# Designing an antibody against the strands and C-terminal tail of an archease domain

An arginine one place from the end of the chain marks this site on the archease domain-containing protein from Candidatus Acetothermia bacterium. The antibody Fv covers that tail and the neighboring strands.

Target: MEEIIIQRDEQNRILGLTGRGMEEGSLATTSTLHFLQATISSMTDYLHVTPDFSVGKELHLVVDRSDSHLNREIDAIMETLVIGLKMLAKEYPGDFVVHEATVSIRV

Starting Fv: VH: EVQLVESGGGLVQPGGSLKLSCAASGFTLSKYYVHWVRQASGKGLEWVGRIKSKSNNYATAYAASMRGRLTISRDDSKNTAFLQMNSLKSDDTAMYYCVIYQVTGPPQWGQGTLVTVSS VL: DIVMTQSPLSLSVTPGEPASISCRSSQSLLREGQLQAIEWYLQKPGQSPQPLIYLEILRASGVPDRFSGSGSGTDFTLKIIRVEAEDAGTYYCMQAQHLPPTFGQGTRLEIK

Backbone model:
Amino acid sequence: MEEIIIQRDEQNRILGLTGRGMEEGSLATTSTLHFLQATISSMTDYLHVTPDFSVGKELHLVVDRSDSHLNREIDAIMETLVIGLKMLAKEYPGDFVVHEATVSIRV
Amino acid sequence: EVQLVESGGGLVQPGGSLKLSCAASGFTLSKYYVHWVRQASGKGLEWVGRIKSKSNNYATAYAASMRGRLTISRDDSKNTAFLQMNSLKSDDTAMYYCVIYQVTGPPQWGQGTLVTVSS
Amino acid sequence: DIVMTQSPLSLSVTPGEPASISCRSSQSLLREGQLQAIEWYLQKPGQSPQPLIYLEILRASGVPDRFSGSGSGTDFTLKIIRVEAEDAGTYYCMQAQHLPPTFGQGTRLEIK
């Protein structure tokens, strides 16, 4: 079971996500990684900001919001990612779940 | 190496004051909220207060039990946060921890600094 | 303030057997379509609390997969599939969802 946790602030802006339970050869995992690669490339190549991204036992993505003038563009990219991941979860309900979390504490 | 180190604890008489420090190394503290949590000997954990980041106007919040006796501040140029405690009482005797929350990953705790309020 | 009530307050377990610790909030922590900000800690004598679980279900770095968190609404549980000697100490739950953050009173786990 692949799990993605979308982590938002009190204003509902996406701060990052955590992924766990990635399965080699899984269509859900392969599709997730493609969405993440497209998302990261959109930020680096189009917006010229670099999110923090790491893969190990868990997957971690942290968006870079240091330039507040880019917040609308970052929101559009990240909300598109989340919509795509939720569509995957509906298509593969035994393989994939997306959670939401609003944290009281922000970076 | 990422660390949080509290300091400034010690023995103080009732009615006295202390200023605790929380120094961060190996990462930039300015992006994080800094919390203070305390634990009296033989008792549970109690949240004391926090200070938000600069982007959130350094907004503070305090536990009702400490109302009017605390000030939490930070100096991001020194990568350090502070807890100023005034009008100390014997029941403020506790280990004081600083705690930060990251965007992803678990909260990070310091090692604690002991405050003893005794005549 | 939200009161977090743990049960049992003390637990003695033979190595290799399961353990379960319950934490109940005084009001529902449900948020529409969201995980609850529930944390679990282990504190060993003379040490700071060490995180085990955050965001209800996520294991902290270095925490073995024999630890798991679950629950929803008012009822949250920490489970240990097979207890080991190193698991001895005091366990705390905490809600980090509403100000002020509040902790359970603790559960002491002893190894027989």

The structures here are computed, and every verdict on binding comes from a prediction about the interface, with nothing measured. H: and L: mark the antibody's heavy and light chains, each numbered sequentially; target residues have no prefix.

## CDR-H1, CDR-L1 and the target's C-terminal end

The first variant is H:K31M, at a CDR-H1 lysine that only grazes V107. It is predicted to be harmless but brings no gain, so the start remains the current lead. Methionine finds no lasting contact, and there was probably little to lose.

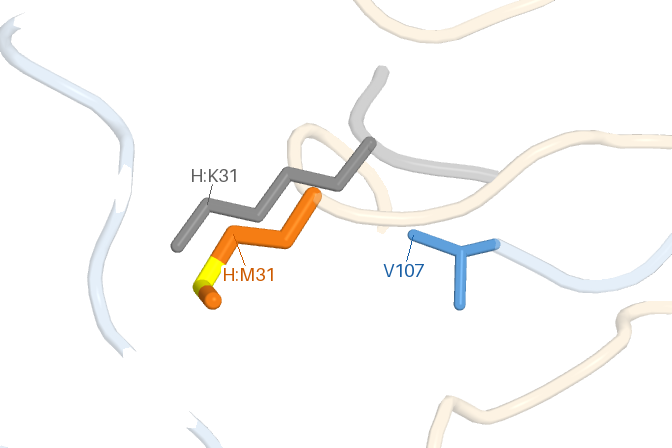
H:K31M beside V107, with the old side chain gray, the new one orange and target residues blue. Here and below, any dashes link polar atoms that lie close in one sampled model; a bond that most other predictions lack is treated as absent in the text.

L:Q34T shortens a CDR-L1 glutamine that rests against E100 and A101 and hydrogen-bonds to T102's side chain and backbone. Predicted binding is about the same, and the change is set aside. Threonine keeps only the E100 contact, while H:Y101 leaves I105. Glutamine's extra reach appears dispensable.

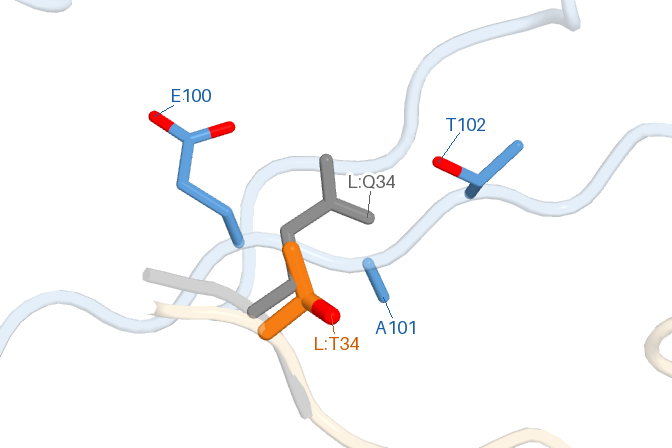
L:Q34T with E100, A101 and T102.

## CDR-H3 and the light-chain loops

The next variant combines H:V103A, H:G105F, L:Y54W and L:I57Q. In CDR-H3, the valine nestles against L15, V62 and V107, and the glycine skims H60. The framework tyrosine brushes E58 and H60, while the CDR-L2 isoleucine's backbone bonds to R20. Predicted binding is weaker, so none is kept. Phenylalanine reaches H60 and tryptophan reaches R106, but alanine gives up V62 and V107, and the R20 bond disappears. Those losses may outweigh the aromatic gains.

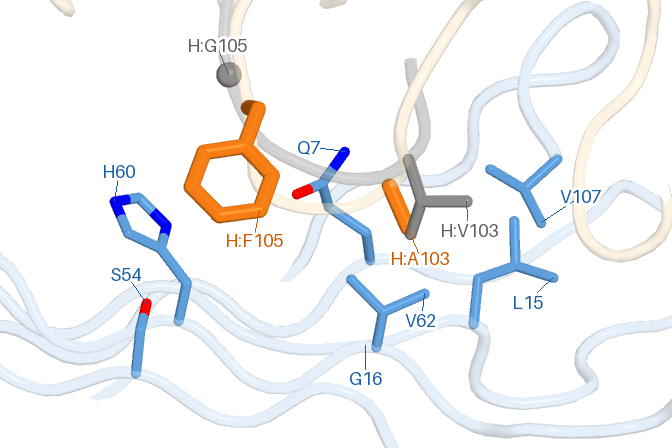
H:V103A and H:G105F near L15, H60, V62 and V107.

L:A37E replaces a CDR-L1 alanine that has no stable partner. This change is predicted to be helpful and joins the current lead. Glutamate lies against target V103 and hydrogen-bonds to the S104 backbone. A carboxylate suits the exposed backbone NH groups of a loop, so it probably helps secure the tail.

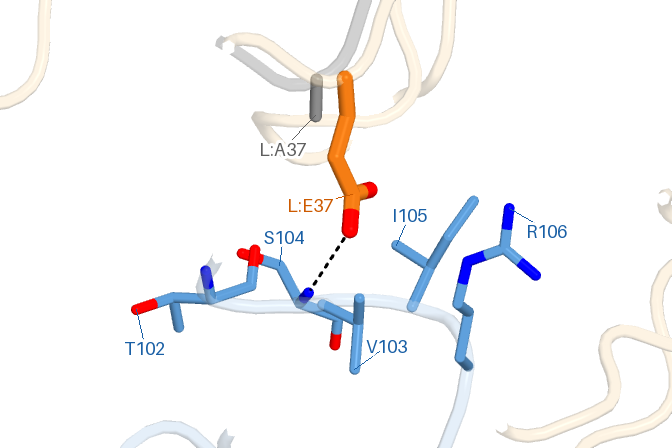
L:A37E alongside target residues T102 to R106.

H:Y33L, H:Y101N, H:T104Q and L:I57V come together. In the current lead, H:Y33 holds V107, H:Y101 touches I105 and R106, and L:I57 meets R20. H:T104 sits among L17, H60 and V62, hydrogen-bonding to H60. The set is predicted to be very harmful and is dropped. Glutamine gains bonds to Q7 and the L17 and L61 backbones but abandons H60. Packing on I105 and the bond to V107 also go, suggesting that new polar contacts cannot repay a loosened tail.

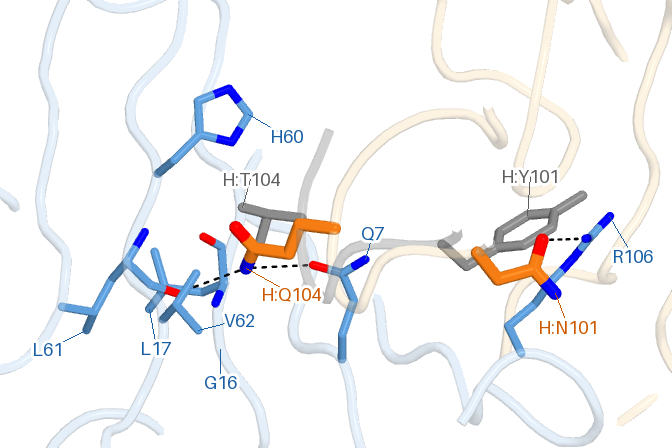
H:T104Q and H:Y101N with Q7, L17, H60, L61 and R106.

H:T104I alone alters that same threonine at H60. Predicted binding weakens, and threonine stays. Isoleucine touches Q7, G16, H60 and V62 but has no hydroxyl to bond with the histidine. That bond seems more valuable here than added hydrophobic bulk.

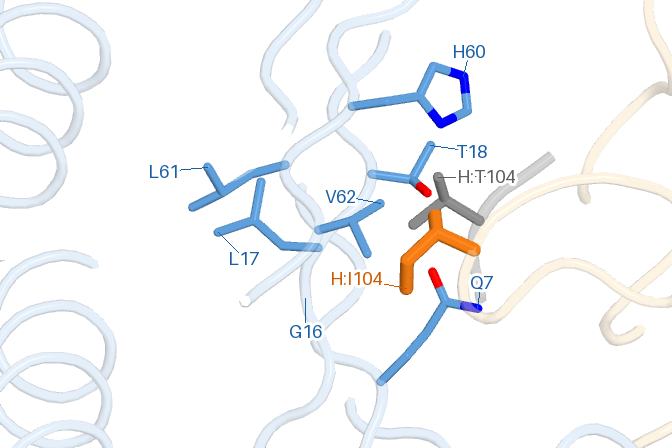
H:T104I among Q7, G16, H60 and V62.

## CDR-L1 along the H99–V103 strand

Another variant brings L:Q34N, L:L35V, L:E37F and L:R59L. The glutamine spans E100 to T102, and the leucine touches I5 and H99 while pairing backbones with E100. The glutamate bonds to S104, and the arginine brushes R20 and E58. Predicted binding is much weaker, leaving the current lead in place. Asparagine hardly reaches E100, valine loses I5, and phenylalanine keeps target V103 without the S104 bond. Losing several holds along one stretch is the likely cost.

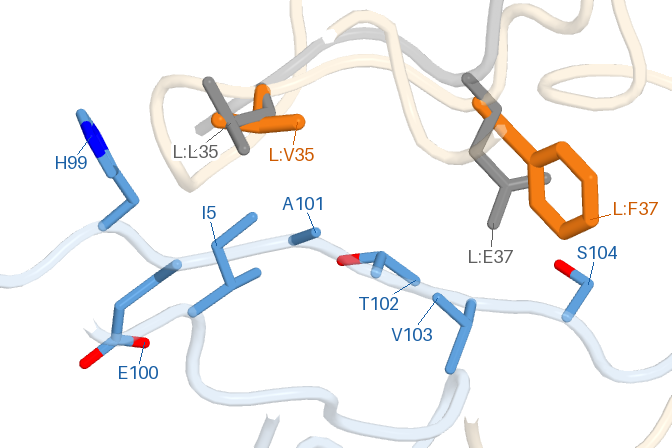
L:L35V and L:E37F with I5 and target residues H99 to S104.

Next are H:Y32F, H:Y101D, L:R31K and L:Q34T. H:Y32 has no regular contact, H:Y101 rests on I105 and R106, and both light-chain residues bond to T102. The combination is predicted to be harmful and is discarded. Aspartate forms a salt bridge with R106 but leaves I105, and neither light-chain replacement bonds to T102. Since L:Q34T was tolerated alone, the trouble may lie in its companions or in losing both T102 partners together.

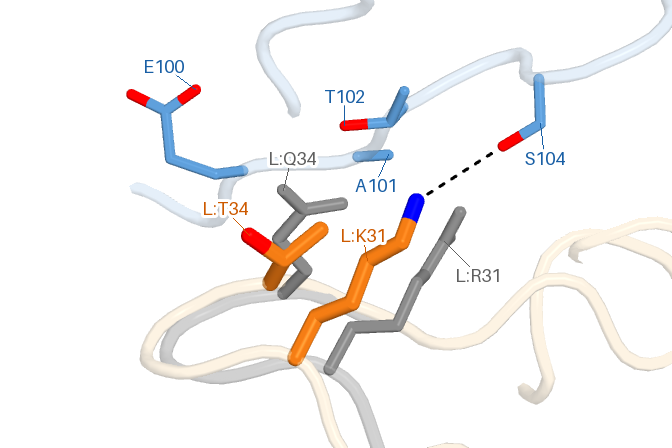
L:Q34T and L:R31K near E100, A101 and T102.

## CDR-L2 at I5 and R20

H:Q102I, L:L58G, L:A60V and L:P101L form the next variant. The glutamine's backbone bonds to R106, the leucine covers I5 and R20, the alanine has no steady partner, and the proline touches I105. Predicted binding is far weaker, so nothing carries forward. L:L101 still meets I105, but glycine uncovers I5, and R106 loses both that backbone bond and its salt bridge with L:E39. Either region could account for the drop.

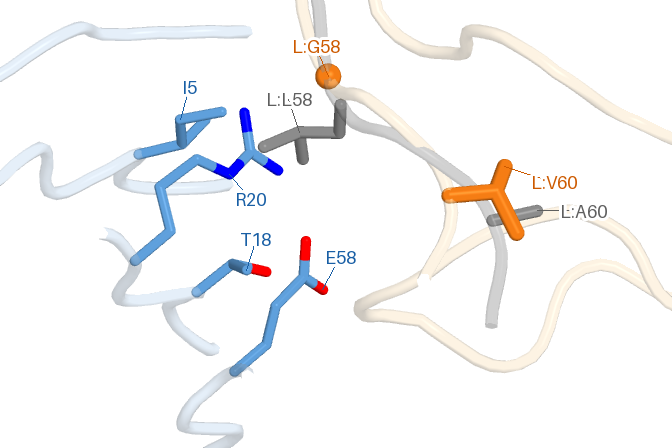
L:L58G and L:A60V with I5, T18, R20 and E58.

H:K31Y, H:Y101F, L:L35R and L:L58R alter an unengaged lysine, the tyrosine on I105 and R106, and both leucines touching I5. Together they are predicted to be very harmful and are not kept. The variant cannot be placed reliably on the target, so its contacts offer no explanation. Putting positive charges near hydrophobic I5 and positive R20 is one plausible problem.

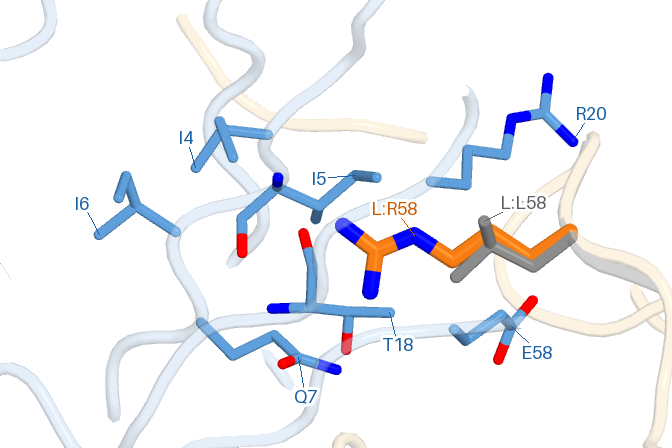
L:L58R overlaid on the current lead's pose, near I5, T18 and R20.

Now take H:Q102R, L:E39D, L:L55N and L:L58F. The glutamine and glutamate engage R106, L:L55 touches Q7, and L:L58 covers I5 and R20. The current lead stands, as predicted binding is much weaker. Aspartate preserves the salt bridge, asparagine bonds to R106, and phenylalanine spreads over I5, T18 and R20. However, CDR-H3 loses backbone bonds to Q7 and R106, which may matter more.

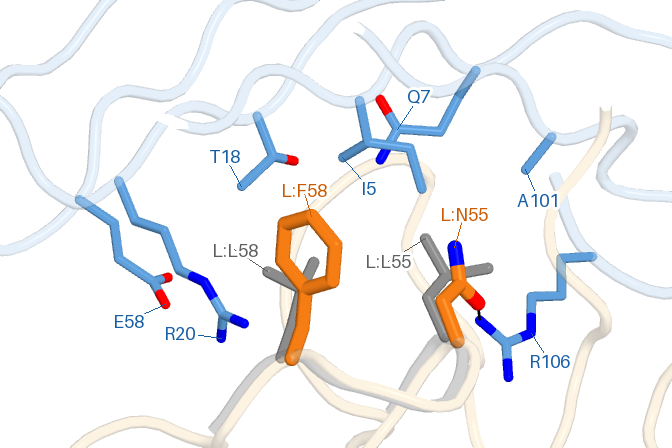
L:L58F and L:L55N with I5, Q7, R20 and R106.

## Around R106 and the neighboring strands

H:Q102Y and L:Q97I replace glutamines whose backbones bond to R106 and S104, respectively. Predicted binding is stronger, and both enter the current lead. Tyrosine retains its backbone bond, whereas isoleucine merely brushes S104. H:Y32 gains V107 and L:R31 gains a bond to T102, but the L:E39 salt bridge goes. These mixed shifts do not clearly explain the improvement.

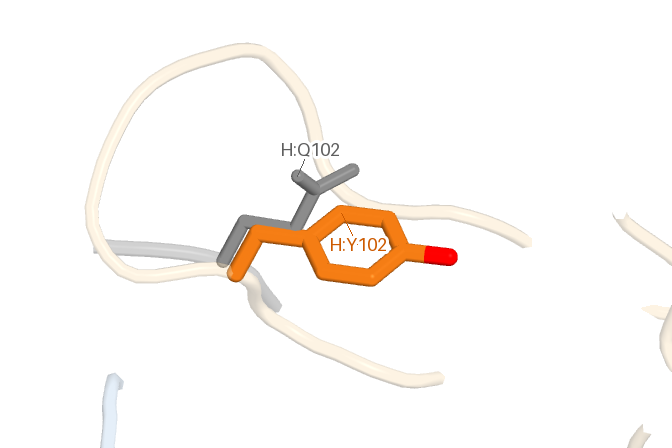
H:Q102Y, with no target residue near enough to draw.

The following variant carries H:K52E, H:Y101R, L:Q34T and L:L58I. The CDR-H2 lysine, originally paired with E10, now lacks a partner. The tyrosine touches I105 and R106, the glutamine E100 and T102, and the leucine I5, T18 and R20. This set is predicted to be helpful and is adopted whole.

The pose shifts, with H:E52 forming a salt bridge to R106 and H:K31 another to D52. Threonine now bonds to T102, isoleucine retains I5 and R20, and H:R101 only skims V107. Better charge pairing is a likely reason, though no single change can take the credit.

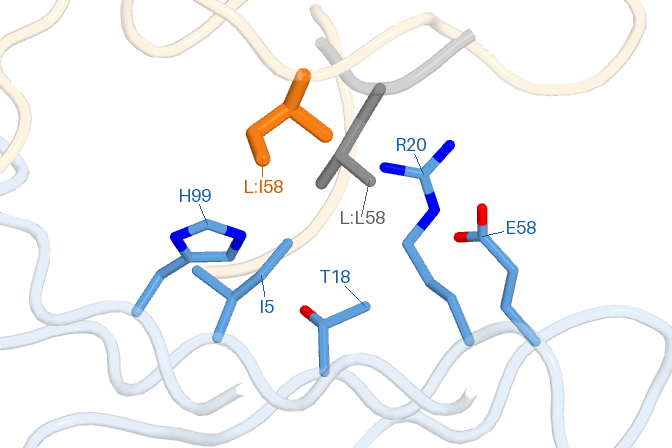
L:L58I near I5, T18 and R20.

H:Y33L, H:T104P, L:L35I and L:I58V come next. The tyrosine now lies on I105 and R106, the threonine bonds to H60, the leucine touches H99 and A101, and the isoleucine covers I5 and R20. With predicted binding far weaker, all are dropped. L:I35 preserves its position's contacts, but H:L33 loses I105, proline loses H60, and valine scarcely reaches its partners. The bonds to D52 vanish too, so the damage is probably cumulative.

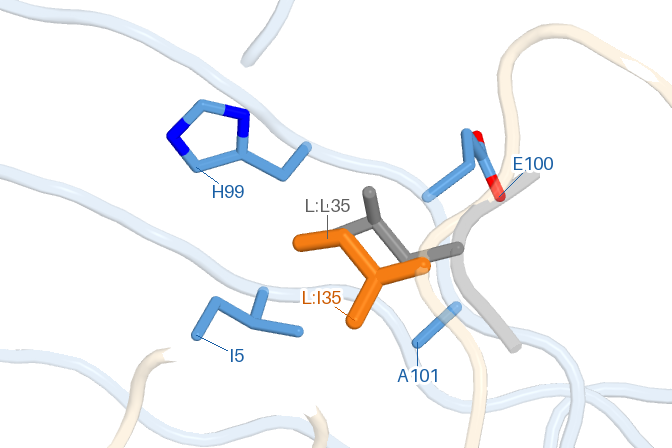
L:L35I with I5, H99, E100 and A101.

## The rim near V107 and D52

H:A59L and L:A96L enlarge alanines, the first grazing R106 and the second S104 and V107. The pair is predicted to be harmful, so the alanines stay. Neither leucine gains a firm contact, and L:R31 trades its T102 bond for the E10 backbone. The bulk may disturb neighbors without adding useful packing.

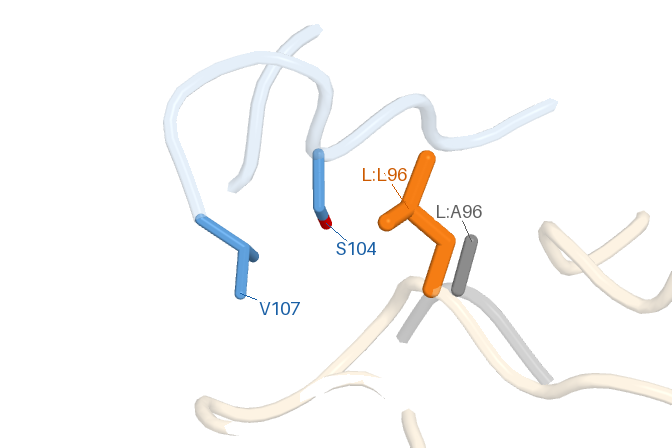
L:A96L beside S104 and V107.

H:Y102K removes a tyrosine that now bonds to D52 and rests on V62. Predicted binding is essentially unchanged, and the current lead is retained. Lysine makes no lasting contact, but H:T104 gains Q7 and L17, and L:E37 regains target V103, perhaps compensating.

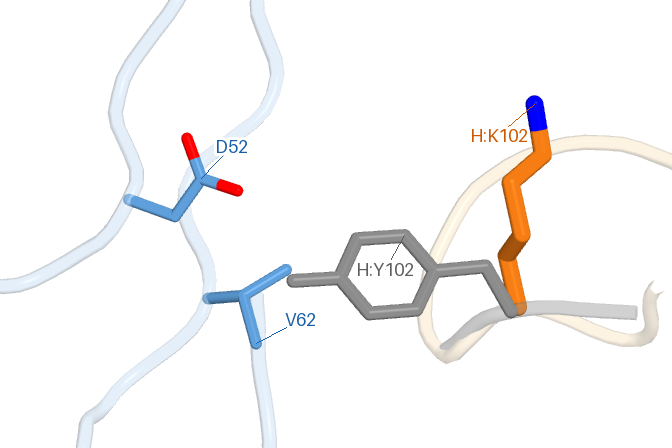
H:Y102K with D52 and V62.

## The whole interface

The best design carries H:K52E, H:Y101R, H:Q102Y, L:Q34T, L:A37E, L:L58I and L:Q97I. Its predicted binding is far stronger than the start's, and its interface is modelled with confidence.

Final Fv: VH: EVQLVESGGGLVQPGGSLKLSCAASGFTLSKYYVHWVRQASGKGLEWVGRIESKSNNYATAYAASMRGRLTISRDDSKNTAFLQMNSLKSDDTAMYYCVIRYVTGPPQWGQGTLVTVSS VL: DIVMTQSPLSLSVTPGEPASISCRSSQSLLREGTLQEIEWYLQKPGQSPQPLIYLEIIRASGVPDRFSGSGSGTDFTLKIIRVEAEDAGTYYCMQAIHLPPTFGQGTRLEIK

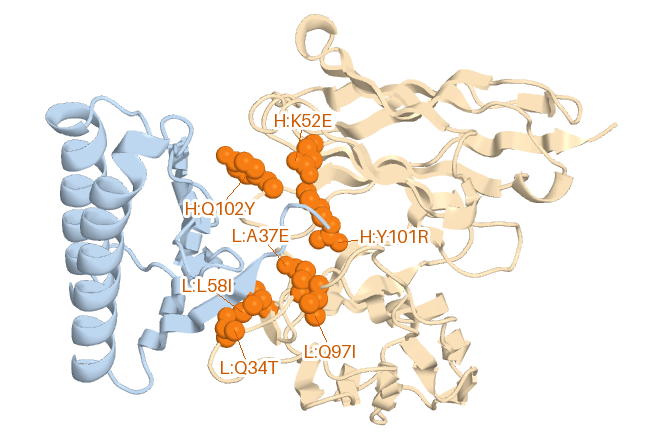
The final complex, with the target pale blue, the binder pale orange and side chains that differ from the start as orange spheres.

At the tail, the predictions favor an acid at H:52 facing R106 and tyrosine at H:33 over I105 and R106, although both rest on combined changes. Glutamate at L:37 is the only change predicted to help on its own, even though its contacts do not persist in the final pose.

On the strands, they favor threonine's hydroxyl at H:104 for H60 and valine at H:103 for L15 and V62. The preferred light chain pairs the L:35 backbone with the E100–T102 strand, offers T102 hydrogen-bonding side chains at L:31 and L:34, and covers I5 and R20 with leucine or isoleucine at L:58.

The clearest thing to avoid is losing the H60 hydrogen bond. The combined variants also argue against shrinking L:58, placing arginines around I5, and enlarging the alanines at H:59 and L:96 together.